# Binder edits against a YgjP-like metallopeptidase domain

The target is a YgjP-like metallopeptidase domain-containing protein from Pseudoalteromonas.

Target sequence: MEFNYQLKLSKRRKTVAIKVHPSGVSVYAPQNICKTWLNDWVKSKQKWVLKKQNSVNEAPSDTLWSSKKIMVFGHKYDLVYGASKSEIDHDNHLVYLTSDWREHQATAILEVKQLFTEGLSEYLHFTLPKYKSLMQSDYKLLKVRFYKRRWGSLSSNGTLAFNCALLGTPKWVINYVIVHELAHYHVMAHNTAFWSIVSHFDQNYIDAKKYLNGYGRILKDW

Starting binder sequence: MKTFDELYGEAFDKLIEEAIEKPKPGKEYELDDEISVKFKDEDGNEYTVHSQVPMPKIFKEEV

Modelled complex:
Amino acid sequence: MEFNYQLKLSKRRKTVAIKVHPSGVSVYAPQNICKTWLNDWVKSKQKWVLKKQNSVNEAPSDTLWSSKKIMVFGHKYDLVYGASKSEIDHDNHLVYLTSDWREHQATAILEVKQLFTEGLSEYLHFTLPKYKSLMQSDYKLLKVRFYKRRWGSLSSNGTLAFNCALLGTPKWVINYVIVHELAHYHVMAHNTAFWSIVSHFDQNYIDAKKYLNGYGRILKDW
Amino acid sequence: MKTFDELYGEAFDKLIEEAIEKPKPGKEYELDDEISVKFKDEDGNEYTVHSQVPMPKIFKEEV
Repeated sequence: MEFNYQLKLSKRRKTVAIKVHPSGVSVYAPQNICKTWLNDWVKSKQKWVLKKQNSVNEAPSDTLWSSKKIMVFGHKYDLVYGASKSEIDHDNHLVYLTSDWREHQATAILEVKQLFTEGLSEYLHFTLPKYKSLMQSDYKLLKVRFYKRRWGSLSSNGTLAFNCALLGTPKWVINYVIVHELAHYHVMAHNTAFWSIVSHFDQNYIDAKKYLNGYGRILKDW
Repeated sequence: MKTFDELYGEAFDKLIEEAIEKPKPGKEYELDDEISVKFKDEDGNEYTVHSQVPMPKIFKEEV
């Protein structure tokens, strides 16, 4: 088997299904399924699974656990542990953490989330006013934090939210997310009018969407 | 008692579960990575959240 998957069984299910996502592959089946038949069926879909995995995983990304590197603005920075304070050094491409992820992974991840929240908030503070003016858009509240299930959003109550993990992407990708979410001020759906606004203010949005699709892998590590 | 993000997550997870049932057997389905997630809080306030995140690709077949 050239790929790993999680098996999910259900008494109510009458079909088999494969779900391919950047975070992994899941196979759904009836609880009373013949395991040999299921294994053969999954093997028969291997080519399709690998094709969809490759399209989802085109932008490779190393994990915090294994590489001691982290992406910041689209560049690899080195993680340095045991520092007196946590900070990002953009001049030397270094991220200082007070804890060692090998011994205190949860604490190290929380430090990274905090640093990325601060860094992205600073970038947005500098950048959002330009886009608000240019796009004639608005919002009531800005939130920056880690979100497991979204890169950004604009809610009906006026909350504009950005995933702190976006600090790892190039600025042109972050700017796409800004344009995307501010366009929702004008159009509350993903229709032709919405994409006309996005394409007008960000001509490279297709490339940014591709980048984020590959970068989505990082969400499982955080 | 549930936070906004917990309510969003529950509504999001329901969308994913429903998506697994959408394709006809023998066909594939790709859920759009630009979605609208709708939910209510305990006071009855309604929220629509327009989100972008990579979404799964699904293939389904009869046993």

All structures and binding changes here are computed predictions, not measurements.

## S51H

Problem: Would S51H be a gain or a loss for predicted binding, relative to the starting design?

Solution: A large loss. The binder's Ser51 lies in its third strand, against target Arg150, and is flanked by residues that pair with the target's backbone. With histidine there, no reliable complex is predicted, perhaps because the ring needs more room than this closely paired strand allows. The starting design remains the parent, the best design so far and the basis for the next mutant.

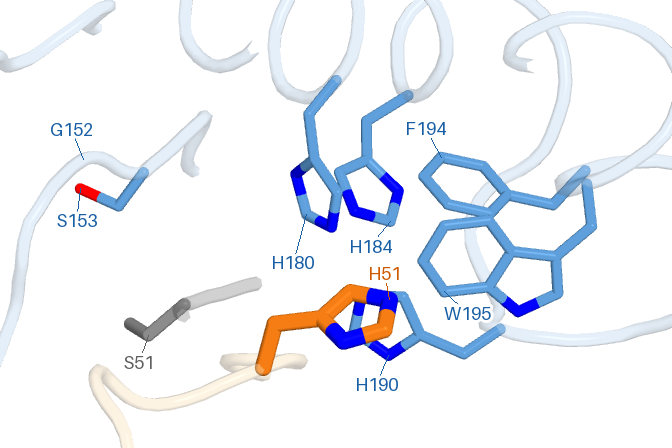
S51H overlaid on the parent's pose near target Ser153, His180 and His190, with the old side chain gray, the new one orange and target residues blue. These views use one predicted model apiece and draw its polar contacts as dashes; only those that persist from model to model count as bonds in the text.

## E28R+Q52L

Problem: Should I expect E28R+Q52L to boost binding?

Solution: Yes, a boost is predicted. In the binder's third strand, Leu52 gives up glutamine's hydrogen bond to target Tyr176 but keeps the backbone pairing with Trp151 and Gly152. Its packing extends from target Tyr176 and His180 to Trp151 and Val177, a largely nonpolar patch that plausibly suits leucine.

In the first strand, binder Arg28 loses glutamate's hydrogen bond to target Trp48 and salt bridge to target Lys52, and approaches the like-charged Lys45. Leucine therefore looks the likelier contributor, though neither edit is tested alone. Both carry forward.

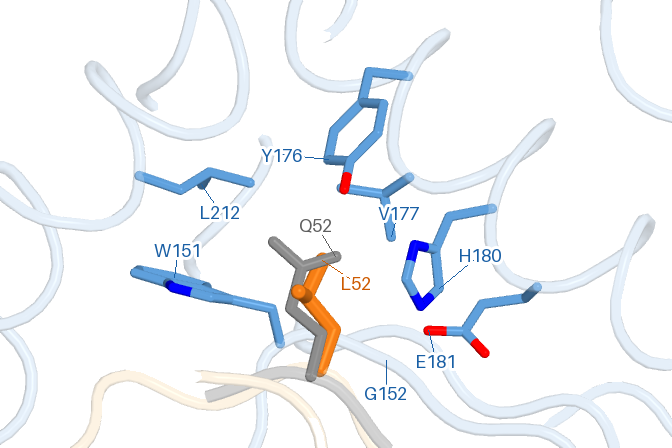
Q52L among target Trp151, Tyr176, Val177 and His180.

## K57Y

Problem: Indicate whether K57Y raises, lowers, or preserves modelled binding.

Solution: It roughly preserves it. Lys57, in the binder's fourth strand, pairs with the backbone of target Val20 and rests against target Lys52. Tyrosine loses the Lys52 contact but keeps the pairing, which may be the more important interaction. The parent keeps lysine.

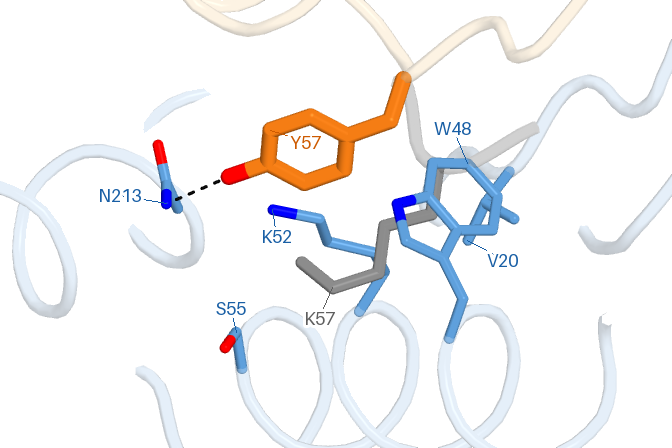
K57Y beside target Val20, Trp48 and Lys52.

## H50W

Problem: True or false: the H50W mutant is predicted to bind less tightly than the parent.

Solution: False; predicted binding is roughly equal. In the binder's third strand, tryptophan retains histidine's backbone pairing with target Leu154, its packing against His184 and Met188, and its hydrogen bond to the Met188 backbone. Both side chains offer an aromatic ring with an NH group, which may explain the easy exchange. Added contacts with target Ser155 and Ser156 bring no clear benefit, and His50 stays.

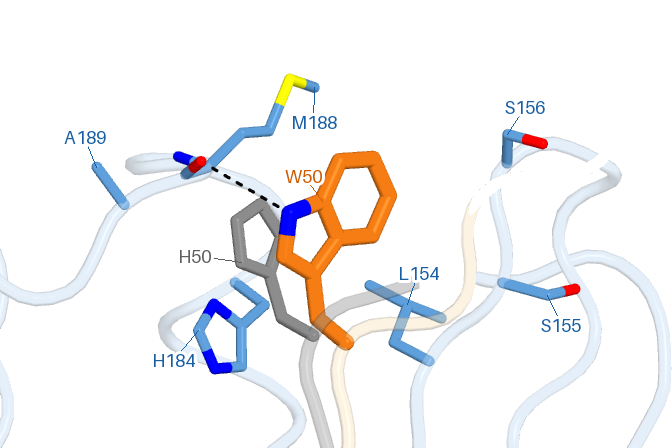
H50W with target Leu154, Ser155, Ser156, His184 and Met188.

## E17Q+V53D

Problem: Is computed binding worse or better with E17Q+V53D?

Solution: Far worse. In the parent, helix residue Glu17 has no consistent target contact, while loop residue Val53 leans on target Arg150. The mutant cannot be placed reliably on the target. Aspartate might seem a natural partner for arginine, but it may serve poorly where valine offers a nonpolar surface. The edits are not separated, so this remains an inference, and both are dropped.

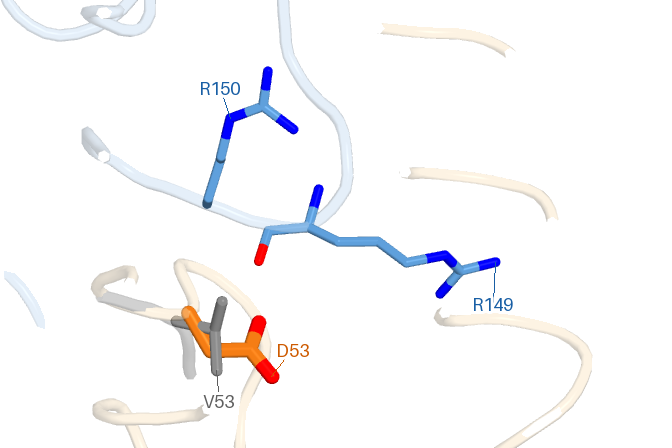
V53D next to target Arg149 and Arg150.

## P23A+F59H

Problem: Would P23A+F59H be a predicted gain or loss for binding?

Solution: Neither one. In a binder loop, Ala23 loses proline's contact with target Thr15. In the fourth strand, His59 keeps phenylalanine's backbone pairing with target Ile18 and its packing against Trp41, Lys45 and Trp48, suggesting that another flat ring can fill this site. The parent is unchanged.

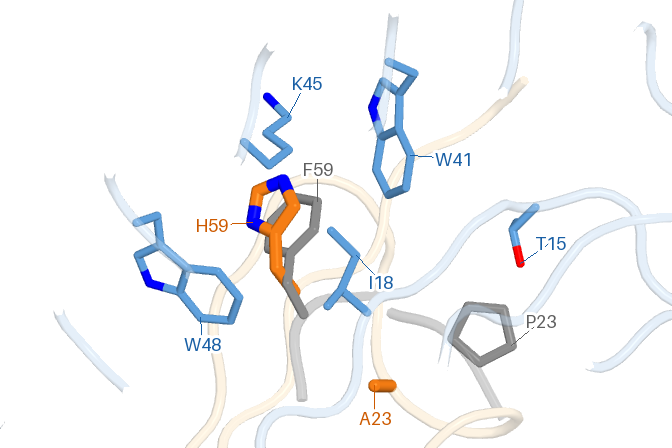
F59H and P23A with target Thr15, Ile18, Trp41, Lys45 and Trp48.

## D5Q+H50I

Problem: Should I expect D5Q+H50I to strengthen binding?

Solution: No, expect a steep decline. No dependable bound arrangement emerges. Glutamine removes the charge with which Asp5, in the binder's helix, forms salt bridges to target Arg145 and Arg150. Isoleucine at binder position 50 lacks the ring and hydrogen-bond donor that histidine and tryptophan present to target Met188. Either edit could be responsible, and neither is kept.

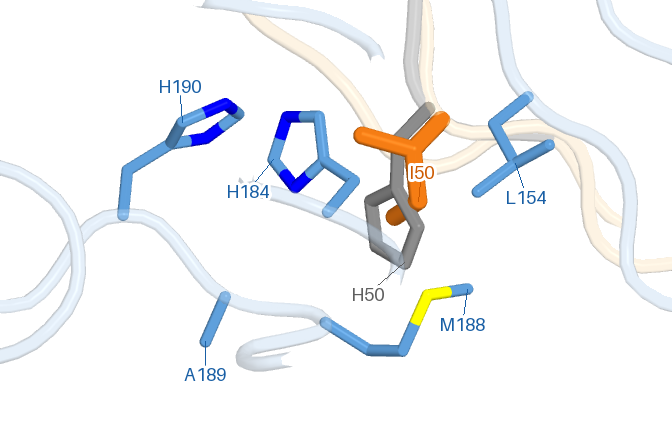
H50I near target Leu154, His184 and Met188.

## D5H

Problem: Does D5H raise, lower, or preserve predicted binding?

Solution: It lowers it sharply. Replacing the binder's Asp5 alone is enough to leave the complex without a trustworthy structure. Histidine is mostly uncharged, so it probably cannot replace the salt bridges to target Arg145 and Arg150. Lost charge could also explain the previous mutant, although that does not clear H50I. Asp5 stays.

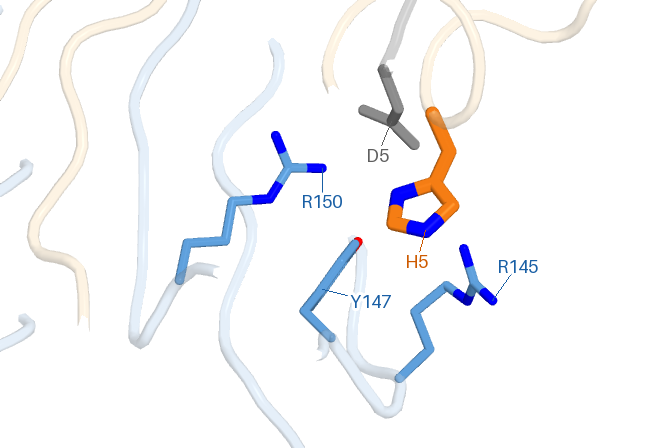
D5H beside target Arg145, Tyr147 and Arg150.

## G9D+M55K

Problem: True or false: G9D+M55K is modelled to bind less tightly than the parent.

Solution: False; it is modelled to bind far more tightly. Gly9, in the binder's helix, only grazes target Arg149. Aspartate lies against that arginine and forms a salt bridge, joining binder Asp5 and Asp13 in an acidic stripe opposite a basic patch. In a binder loop, Lys55 reaches target Asn213, whereas methionine has no lasting contact. This mutant alone cannot divide the credit. It becomes the parent.

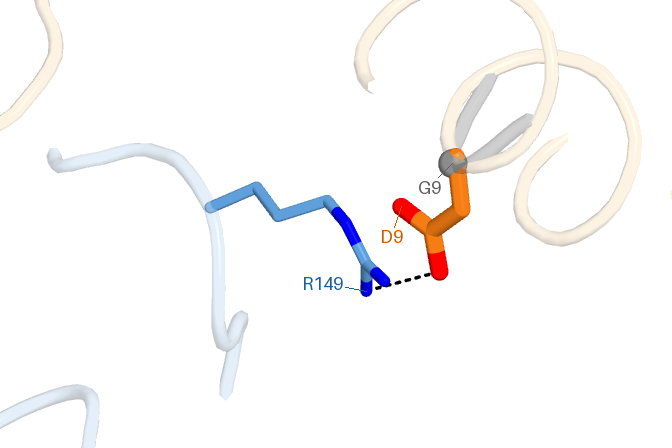
G9D beside target Arg149, with the old binder overlaid on the new pose.

## V53I

Problem: Is predicted binding worse or better with V53I?

Solution: Better. Like valine, isoleucine in this binder loop rests on target Arg150, and its extra carbon may cover the arginine's nonpolar stem more fully. Farther along, binder Lys57 gains contact with target Trp48 and a hydrogen bond to Asn213, so a subtle repositioning may also help. Ile53 carries forward.

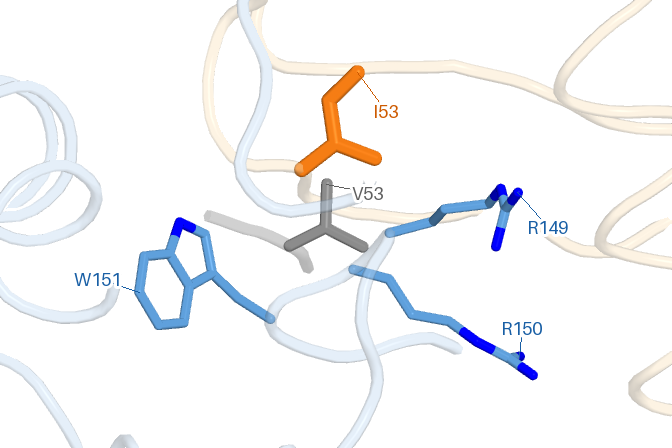
V53I with target Arg149, Arg150 and Trp151.

## D9T+E21L

Problem: Would D9T+E21L be a gain or a loss for computed binding?

Solution: A large loss. Both binder helix positions still touch the target, Thr9 at Arg149 and Leu21 at Arg13, but their salt bridges disappear, as does Glu21's hydrogen bond to target Thr15. Binder Pro54 also loses its backbone hydrogen bond to target His21. Touching these arginines seems a poor substitute for matching their charge, though each edit's share is unknown. Neither is kept.

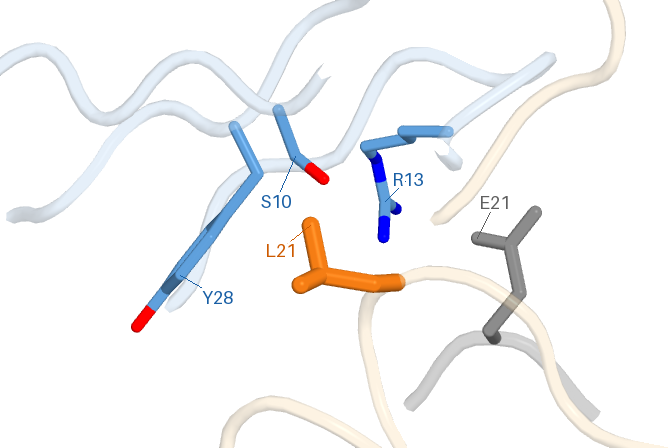
E21L near target Ser10, Arg13 and Tyr28, with the old binder overlaid on the new pose.

## D9G

Problem: Should I expect a boost in binding from D9G?

Solution: No, expect a decline. Returning this binder helix position to glycine removes the salt bridge and most of the contact with target Arg149, and may also make the helix less stable. Because binder Lys55 remains, this mutant shows that Asp9 contributes in its own right, while leaving the value of M55K open. The parent retains Asp9.

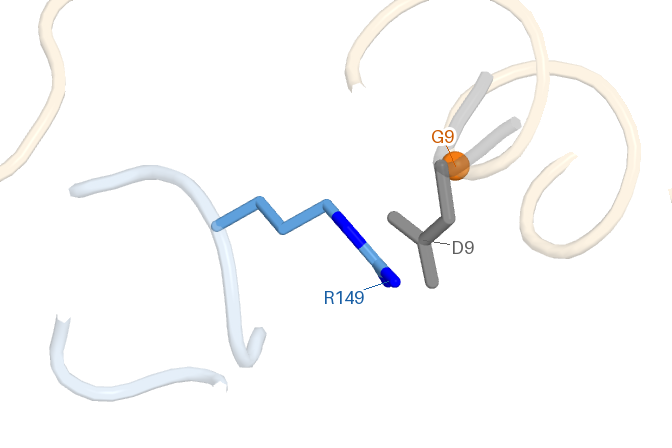
D9G next to target Arg149.

## D13Q+V49K

Problem: Indicate whether D13Q+V49K is predicted to raise, lower, or preserve binding.

Solution: It lowers it greatly. No convincing bound structure is found. In the binder's helix, Gln13 lacks the charge behind aspartate's salt bridge to target Arg149. In the third strand, Lys49 replaces a valine that sits against target Ser155, bringing positive charge toward an already basic region. Either or both could do the damage, and the parent stands.

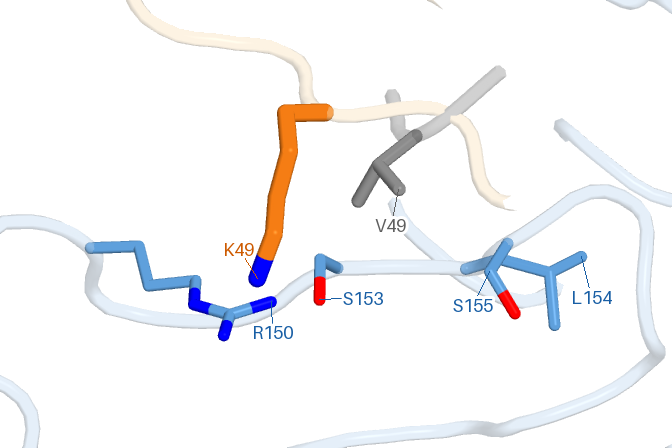
V49K overlaid on the parent's pose near target Arg150, Ser153 and Ser155.

## K57F

Problem: True or false: the K57F mutant is expected to bind less tightly than the parent.

Solution: True, it is expected to bind much less tightly. The parent's Lys57 pairs with the backbone of target Val20, touches Trp48 and Lys52, and hydrogen-bonds to Asn213, despite the target's like-charged Arg217 nearby. Phenylalanine holds none of these contacts. The binder shifts, and its helix loses packing against target Arg13, Lys19 and Tyr28.

Since tyrosine is tolerated in an earlier parent, an aromatic ring alone is an unlikely explanation. A polar tip may matter, or the newer parent may depend more on lysine. Lys57 stays.

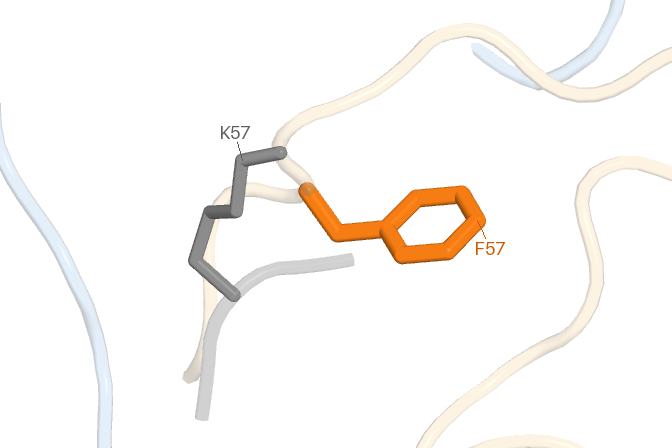
K57F with the old binder overlaid on the new pose and no target residue close enough to draw.

## D33Q

Problem: Is modelled binding worse or better with D33Q?

Solution: Much worse. Asp33, in a binder loop, forms a salt bridge with target Lys209, while glutamine hydrogen-bonds to that residue's backbone instead. Binder Pro54 also loses its hydrogen bond to target His21, and binder Lys57 its contacts with target Trp48 and Asn213. The charge pair may thus help seat distant parts of the binder. The edit is dropped.

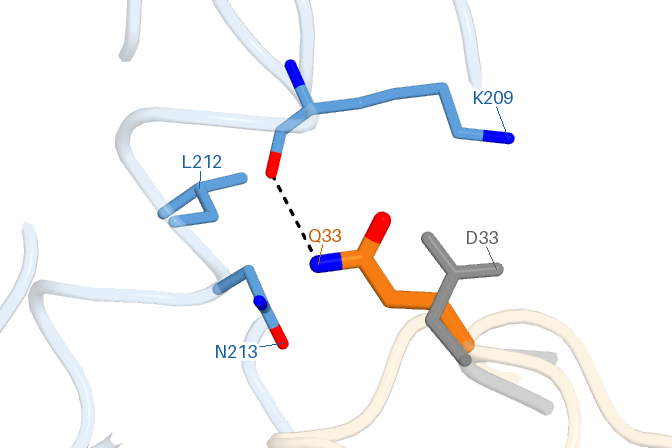
D33Q beside target Lys209, Leu212 and Asn213.

## S51T+L52M

Problem: Would S51T+L52M bring a gain or a loss in predicted binding?

Solution: A large loss. In the binder's third strand, Ser51 only brushes the target, whereas threonine hydrogen-bonds to the backbone of target Gly152. Binder Met52 keeps leucine's strand pairing and packing partners but loses a backbone hydrogen bond to target Glu181, and binder Val63 loses its pairing with target Lys14. These changes do not readily explain so large a drop. Crowding at position 51 would also fit S51H, but methionine could be at fault too. Neither edit is kept.

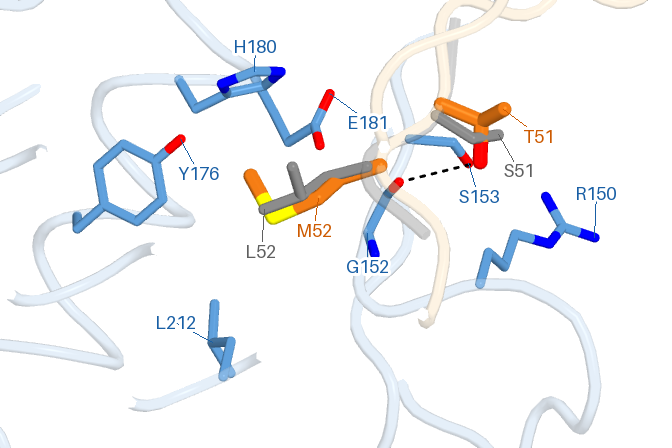
L52M and S51T among target Gly152, Tyr176, His180 and Glu181.

## E28R+Q52L+G9D+M55K+V53I

The best design overall carries these edits and is predicted to bind far better than the starting design.

Final sequence: MKTFDELYDEAFDKLIEEAIEKPKPGKRYELDDEISVKFKDEDGNEYTVHSLIPKPKIFKEEV

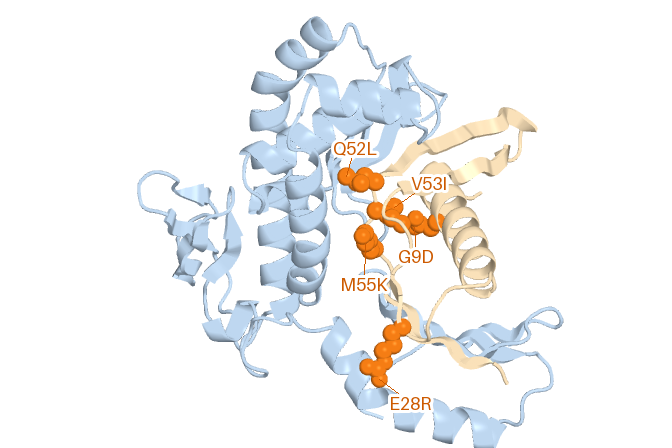
The final complex, with the target pale blue, the binder pale orange and side chains that differ from the start as orange spheres.

## What this target wants from a binder

The predictions favor acidic side chains facing the target's basic residues. Single edits support binder Asp5 near target Arg145 and Arg150, binder Asp9 at target Arg149, and binder Asp33 at target Lys209. The binder's Asp13 and Glu21 fit the same pattern, though only paired edits test them.

They also favor intact backbone pairing along the binder's third and fourth strands, with isoleucine at position 53 against target Arg150 and probably leucine at 52 in the patch around target Trp151 and Val177. Binder positions 50 and 59 appear to accept alternative aromatic rings, while 57 is best left as lysine, with tyrosine tolerated in an earlier parent.

The predictions argue against neutralizing the binder's interface acids or placing phenylalanine at 57. Enlarging Ser51 also looks costly, as does, less certainly, putting a charge at position 49 or 53.